# Editing a nanobody against a Frankiaceae helix-turn-helix regulator

A helical glutamate was the most distinctive residue of the site on this target, a helix-turn-helix transcriptional regulator from Frankiaceae, possibly represented by just one domain. Beside it lay a second helix and a proline-rich loop. None of these nanobodies was made or assayed, so all structures and binding effects are predictions.

Target sequence: MTGVTGRLLSLGDVAALLVETSPTGTISRQTADAITRRKGFPDPVTRTAAGRLWDEEQVRAWIAEHRRPPEAPPDTGPLR

Starting nanobody: EVQLVESGGGLVQAGGSLRLSCVASGIISDTHFLAWYRQPPGNERDWVATIRRSLEWYADSVKGRFTVSRDNAKNTLYLQMNSLEPEDTATYYCWDDNRRIWGQGTLVTVSS

Numbering is sequential along each chain, with no antibody scheme. Initially, the binder's CDR2 gathered around that glutamate, target E20, while CDR1, CDR3 and several framework residues met the target's loop from R67 onward. Each variant was a single binder edit to the best design so far.

## D97->E

Predicted affinity following D97->E turned out far lower. In CDR3, D97 had rested against target P70, but with glutamate no reliable binding mode emerged. The charge was unchanged, so the extra length may have been the problem.

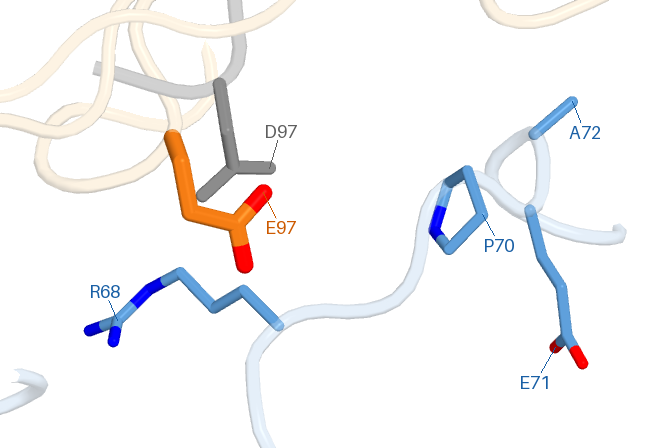
D97->E near target R68, P70, E71 and A72, with the old side chain gray, the new one orange and the target blue. In every panel, a dashed line is a polar contact in that particular model; the text goes by what most predictions agree on, which may be fewer bonds.

## D97->L

The D97->L variant showed a loss in predicted binding relative to the starting design. Leucine still touched target P70, but binder R53 lost target E20 and binder R100 lost target P73. A short, polar side chain may help position the surrounding residues.

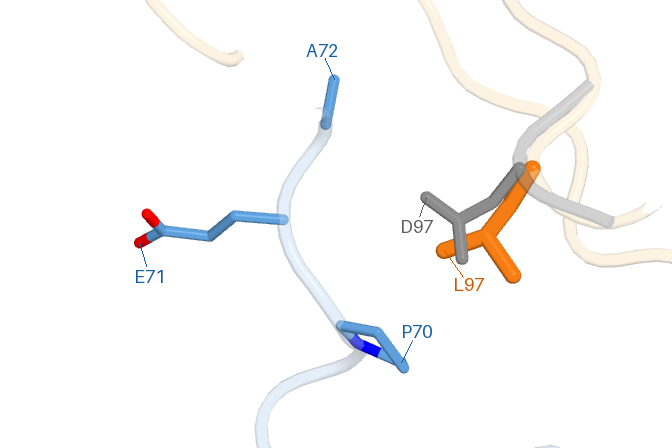
D97->L beside target P70, E71 and A72.

## F33->W

With F33->W in place, modelled binding fell sharply. The CDR1 phenylalanine had nestled against target T21, P69 and P70, whereas the tryptophan variant could not be placed with confidence. Its larger ring system probably did not fit.

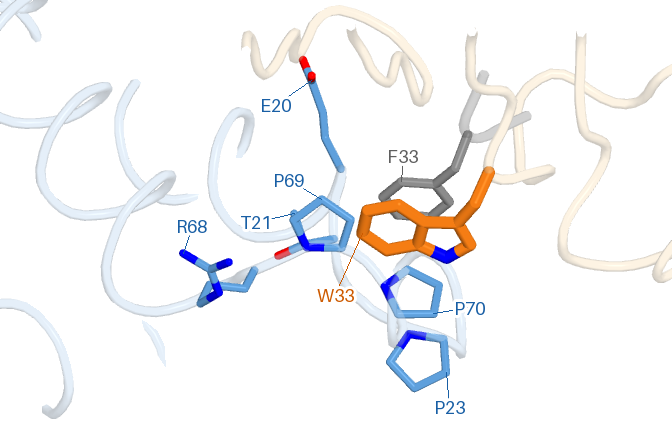
F33->W among target E20, T21, P23 and R68 to P70.

## R53->Q

R53->Q seemed to hurt predicted binding badly. The CDR2 arginine had lain against target E20, and glutamine left the complex without a dependable arrangement. Removing a positive charge beside the glutamate was a plausible cause.

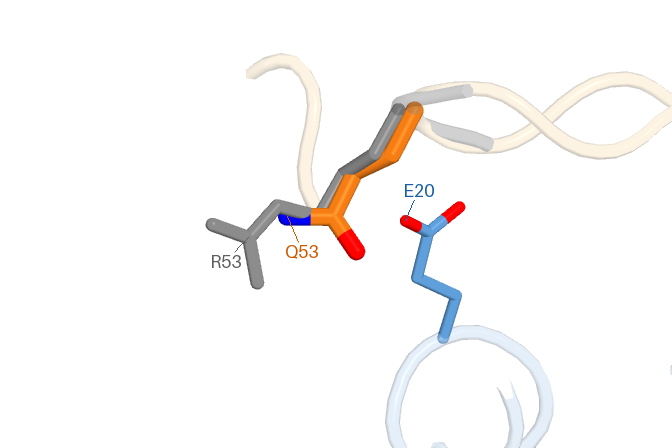
R53->Q next to target E20.

## S54->T

After S54->T, predicted affinity improved, and this became the best design so far. Like serine, threonine hydrogen-bonded to target E20 and R60 through both backbone and side chain. It also pressed against E20, and binder L55 gained a backbone hydrogen bond to that residue. The added methyl probably tightened this part of CDR2.

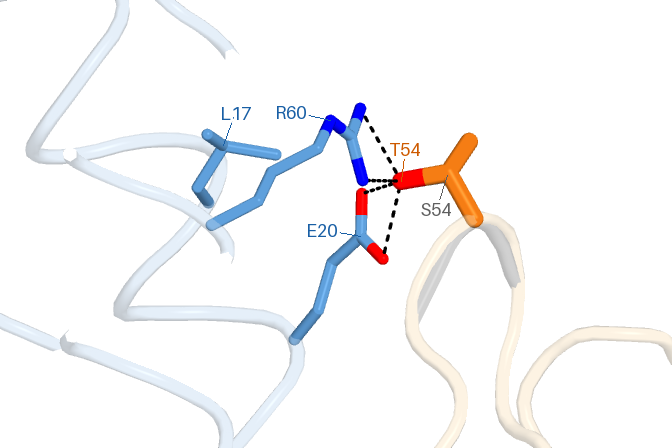
S54->T with target L17, E20 and R60.

## L55->W

Computed affinity following L55->W came out much lower. Leucine had touched target E20 and I63. Tryptophan also reached L17, T21, R60 and A64, and hydrogen-bonded to E20 through its side chain instead of its backbone. However, binder R52 lost its bonds to the backbone of target V19 and S22, and binder R53 lost E20. The bulk apparently displaced its CDR2 neighbours.

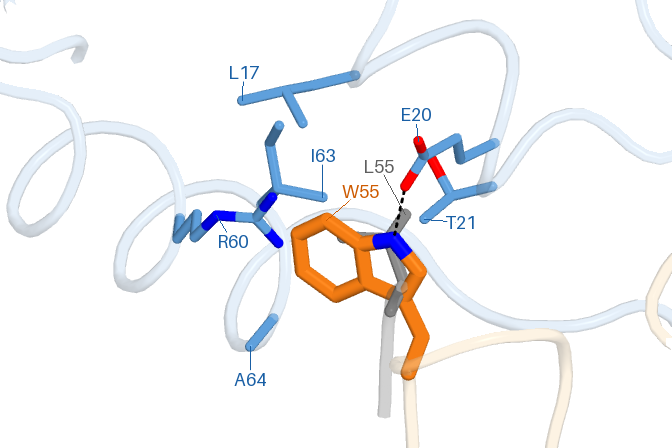
L55->W among target L17, E20, T21, R60, I63 and A64.

## R53->K

For the R53->K variant, the prediction was a gain in binding, and the edit was carried forward with T54. Lysine kept the positive charge and the contact with target E20, while binder L55 picked up target T21. The slimmer side chain may have let the loop settle closer.

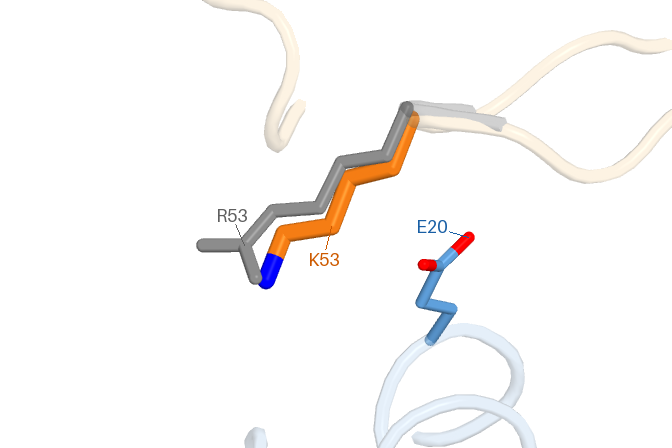
R53->K next to target E20.

## F33->Y

With F33->Y in place, predicted binding fell. Phenylalanine in the best design so far touched target P23, P69 and P70, and tyrosine retained only P69 and P70. Its hydroxyl may have been awkward among these nonpolar rings.

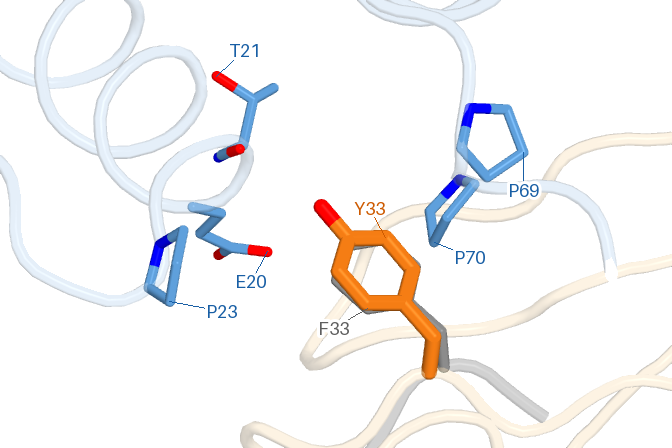
F33->Y near target E20, T21, P23, P69 and P70.

## R52->H

R52->H appeared to damage modelled binding severely. Arginine had lain along target E20 and hydrogen-bonded to the backbone of E20 and S22. Histidine yielded no trustworthy complex, probably because it lacked the reach and multiple donors needed to engage backbone carbonyls.

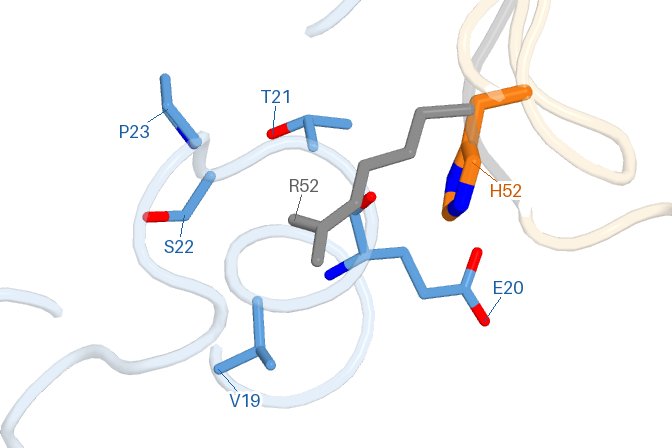
R52->H beside target V19 to P23.

## T54->Y

After T54->Y, predicted affinity worsened greatly. Threonine had bonded to target E20 and R60, but the tyrosine variant's placement was uncertain. Although tyrosine also has a hydroxyl, its ring likely held that group too far out.

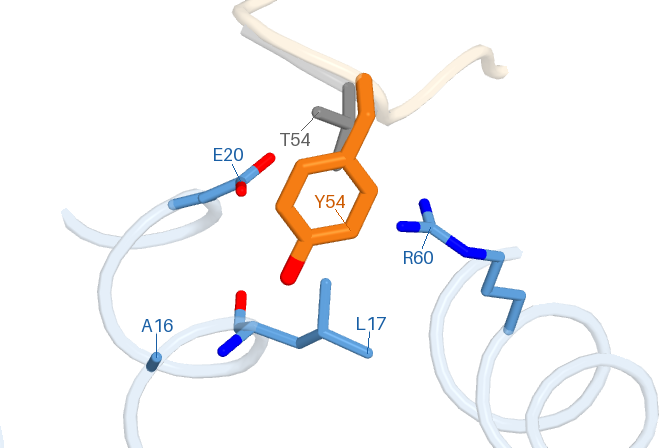
T54->Y, with the variant laid onto the earlier design's pose, near target A16, L17, E20 and R60.

## L55->M

Predicted affinity following L55->M turned out higher, and methionine joined K53 and T54 in the best design so far. It preserved the backbone bond to target E20 and the packing against E20 and I63, while exchanging target T21 for A64. An unbranched, flexible chain could plausibly reach along that helix without the disruption tryptophan had caused.

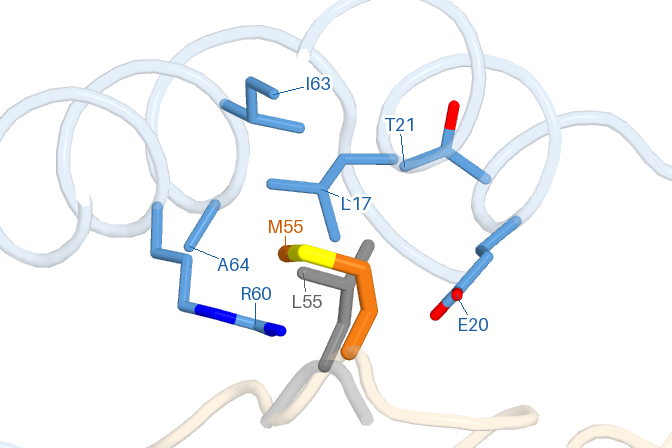
L55->M among target L17, E20, T21, R60, I63 and A64.

## F33->R

The F33->R variant showed a large loss in computed binding. Arginine only grazed target T21, P69 and P70, which phenylalanine had covered. Binder R52 lost its bond to the target V19 backbone, and binder D97 lost P70. Binder W57 gained contact with target R68, but binder K63 also came near that like charge. A charged chain seemed a poor substitute for a flat, nonpolar ring.

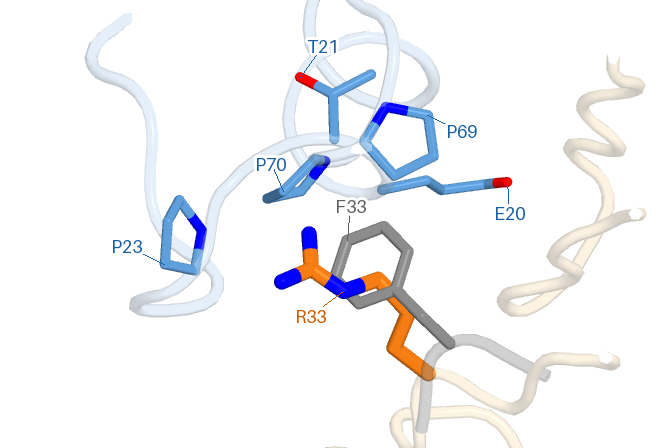
F33->R near target E20, T21, P23, P69 and P70.

## T54->A

With T54->A in place, predicted binding dropped steeply, and no convincing complex formed. Alanine had no hydroxyl to continue threonine's side-chain bonds to target E20 and R60, suggesting that small size alone was insufficient.

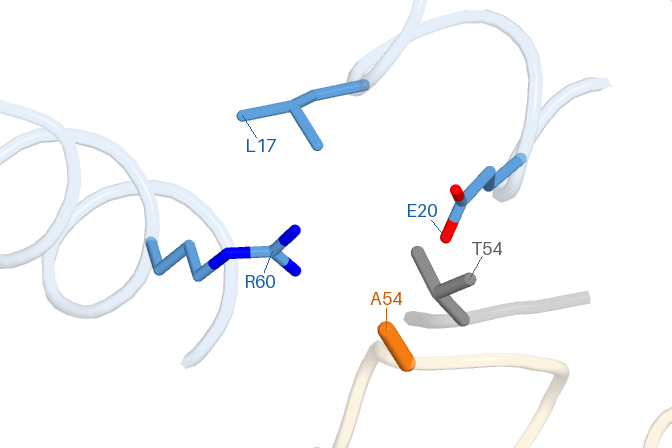
T54->A with target L17, E20 and R60.

## W95->V

W95->V seemed to hurt predicted binding. The CDR3 tryptophan had covered target A72 and P73. Valine made no consistent contact with the target, and binder D97 lost target P70. The smaller side chain was presumably too short to support this loop.

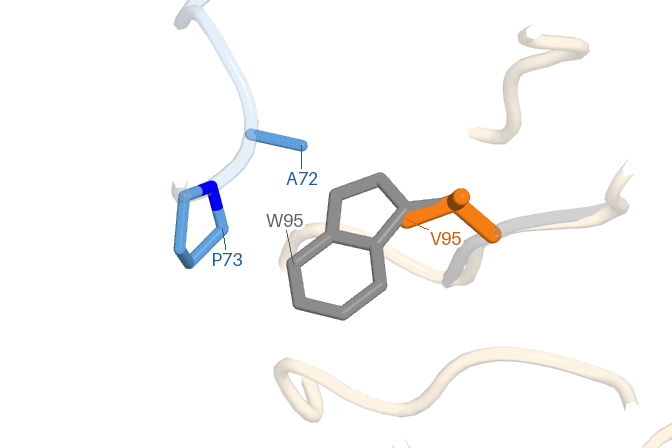
W95->V facing target A72 and P73.

## K53->N

After K53->N, modelled affinity worsened. Asparagine kept lysine's contact with target E20 and even added a hydrogen bond to it. Together with the glutamine result, this suggested that positive charge mattered more here than a neutral hydrogen bond.

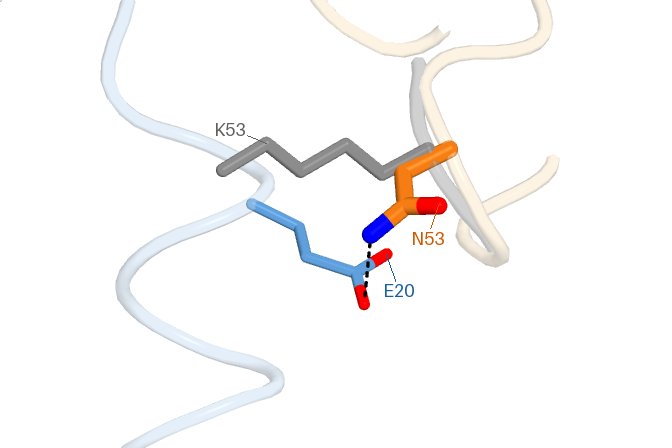
K53->N next to target E20.

## W95->M

Predicted affinity following W95->M came out lower. Methionine still reached target P73 but gave up tryptophan's contact with A72. Like valine, it probably offered too little surface to replace the broad ring.

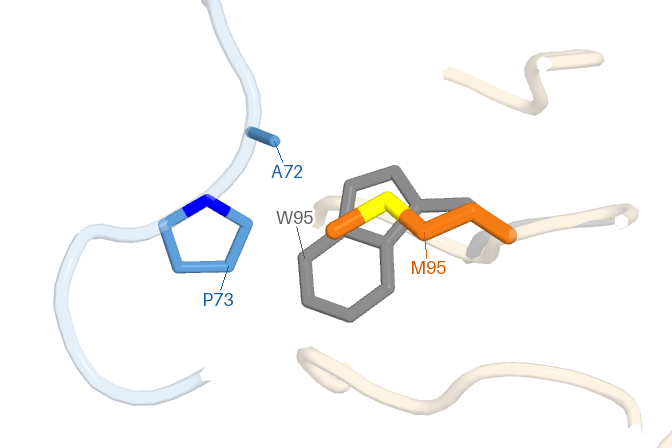
W95->M facing target A72 and P73.

## T54->V

For the T54->V variant, the result was a large loss in predicted binding. Valine touched target E20 and R60 and kept the backbone bonds to both, but lost threonine's side-chain bonds. Binder M55 also lost its hold on E20, and binder R52 its bond to the target V19 backbone. Since valine closely matches threonine in shape, this pointed to the hydroxyl as the important feature.

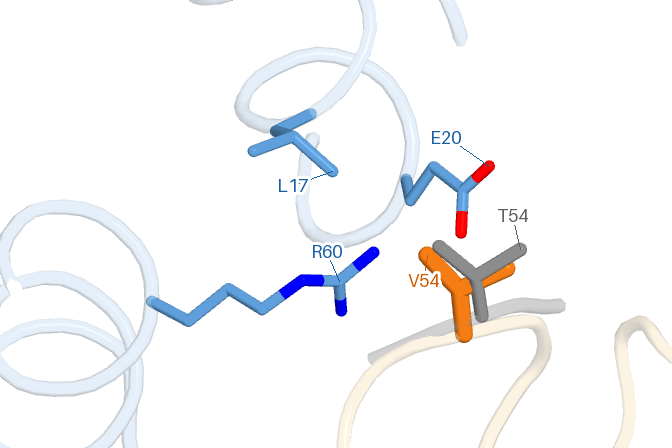
T54->V with target L17, E20 and R60.

## The resulting design

The best design overall carried R53->K, S54->T and L55->M, all in CDR2. It was predicted to bind far better than the start, with a confidently modelled interface.

Final nanobody: EVQLVESGGGLVQAGGSLRLSCVASGIISDTHFLAWYRQPPGNERDWVATIRKTMEWYADSVKGRFTVSRDNAKNTLYLQMNSLEPEDTATYYCWDDNRRIWGQGTLVTVSS

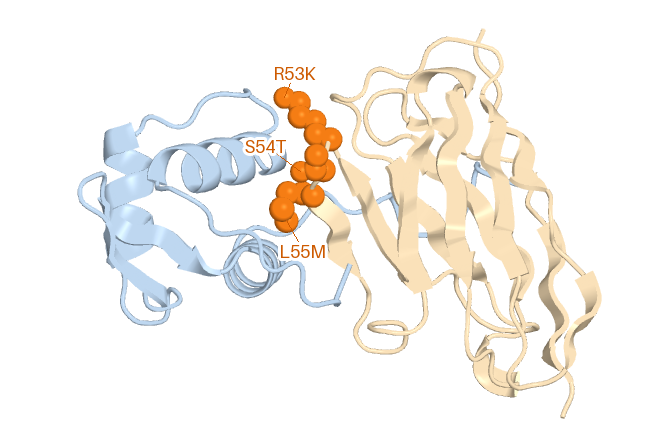
The whole final complex, with the target pale blue, the binder pale orange and side chains that differ from the start as orange spheres.

## What the target wants

Around target E20, the predictions favored a closely fitted CDR2. Binder position 52 did best with arginine bonding to the target's V19 to S22 backbone, and 53 with a positive charge, preferably lysine. Position 54 called for a small hydroxyl-bearing residue, preferably threonine, bridging target E20 and R60. At 55, flexible methionine suited target I63 and A64.

Along the target's proline-rich loop, the predictions favored binder F33 against P69 and P70, the short D97 beside P70, and the broad W95 over A72 and P73. Binder Y37 and W57 bonded to the backbone of target A72 and R67, respectively, and binder R45 formed a salt bridge with target D75 in the final model. These positions were never edited, so their preferences remained unknown.

The predictions argued against tryptophan at binder position 55, added bulk or polarity at 33, histidine at 52, neutral amides at 53, a large ring or missing hydroxyl at 54, smaller side chains at 95, and glutamate or leucine at 97. Extra contacts at one position were not enough when its neighbours lost theirs.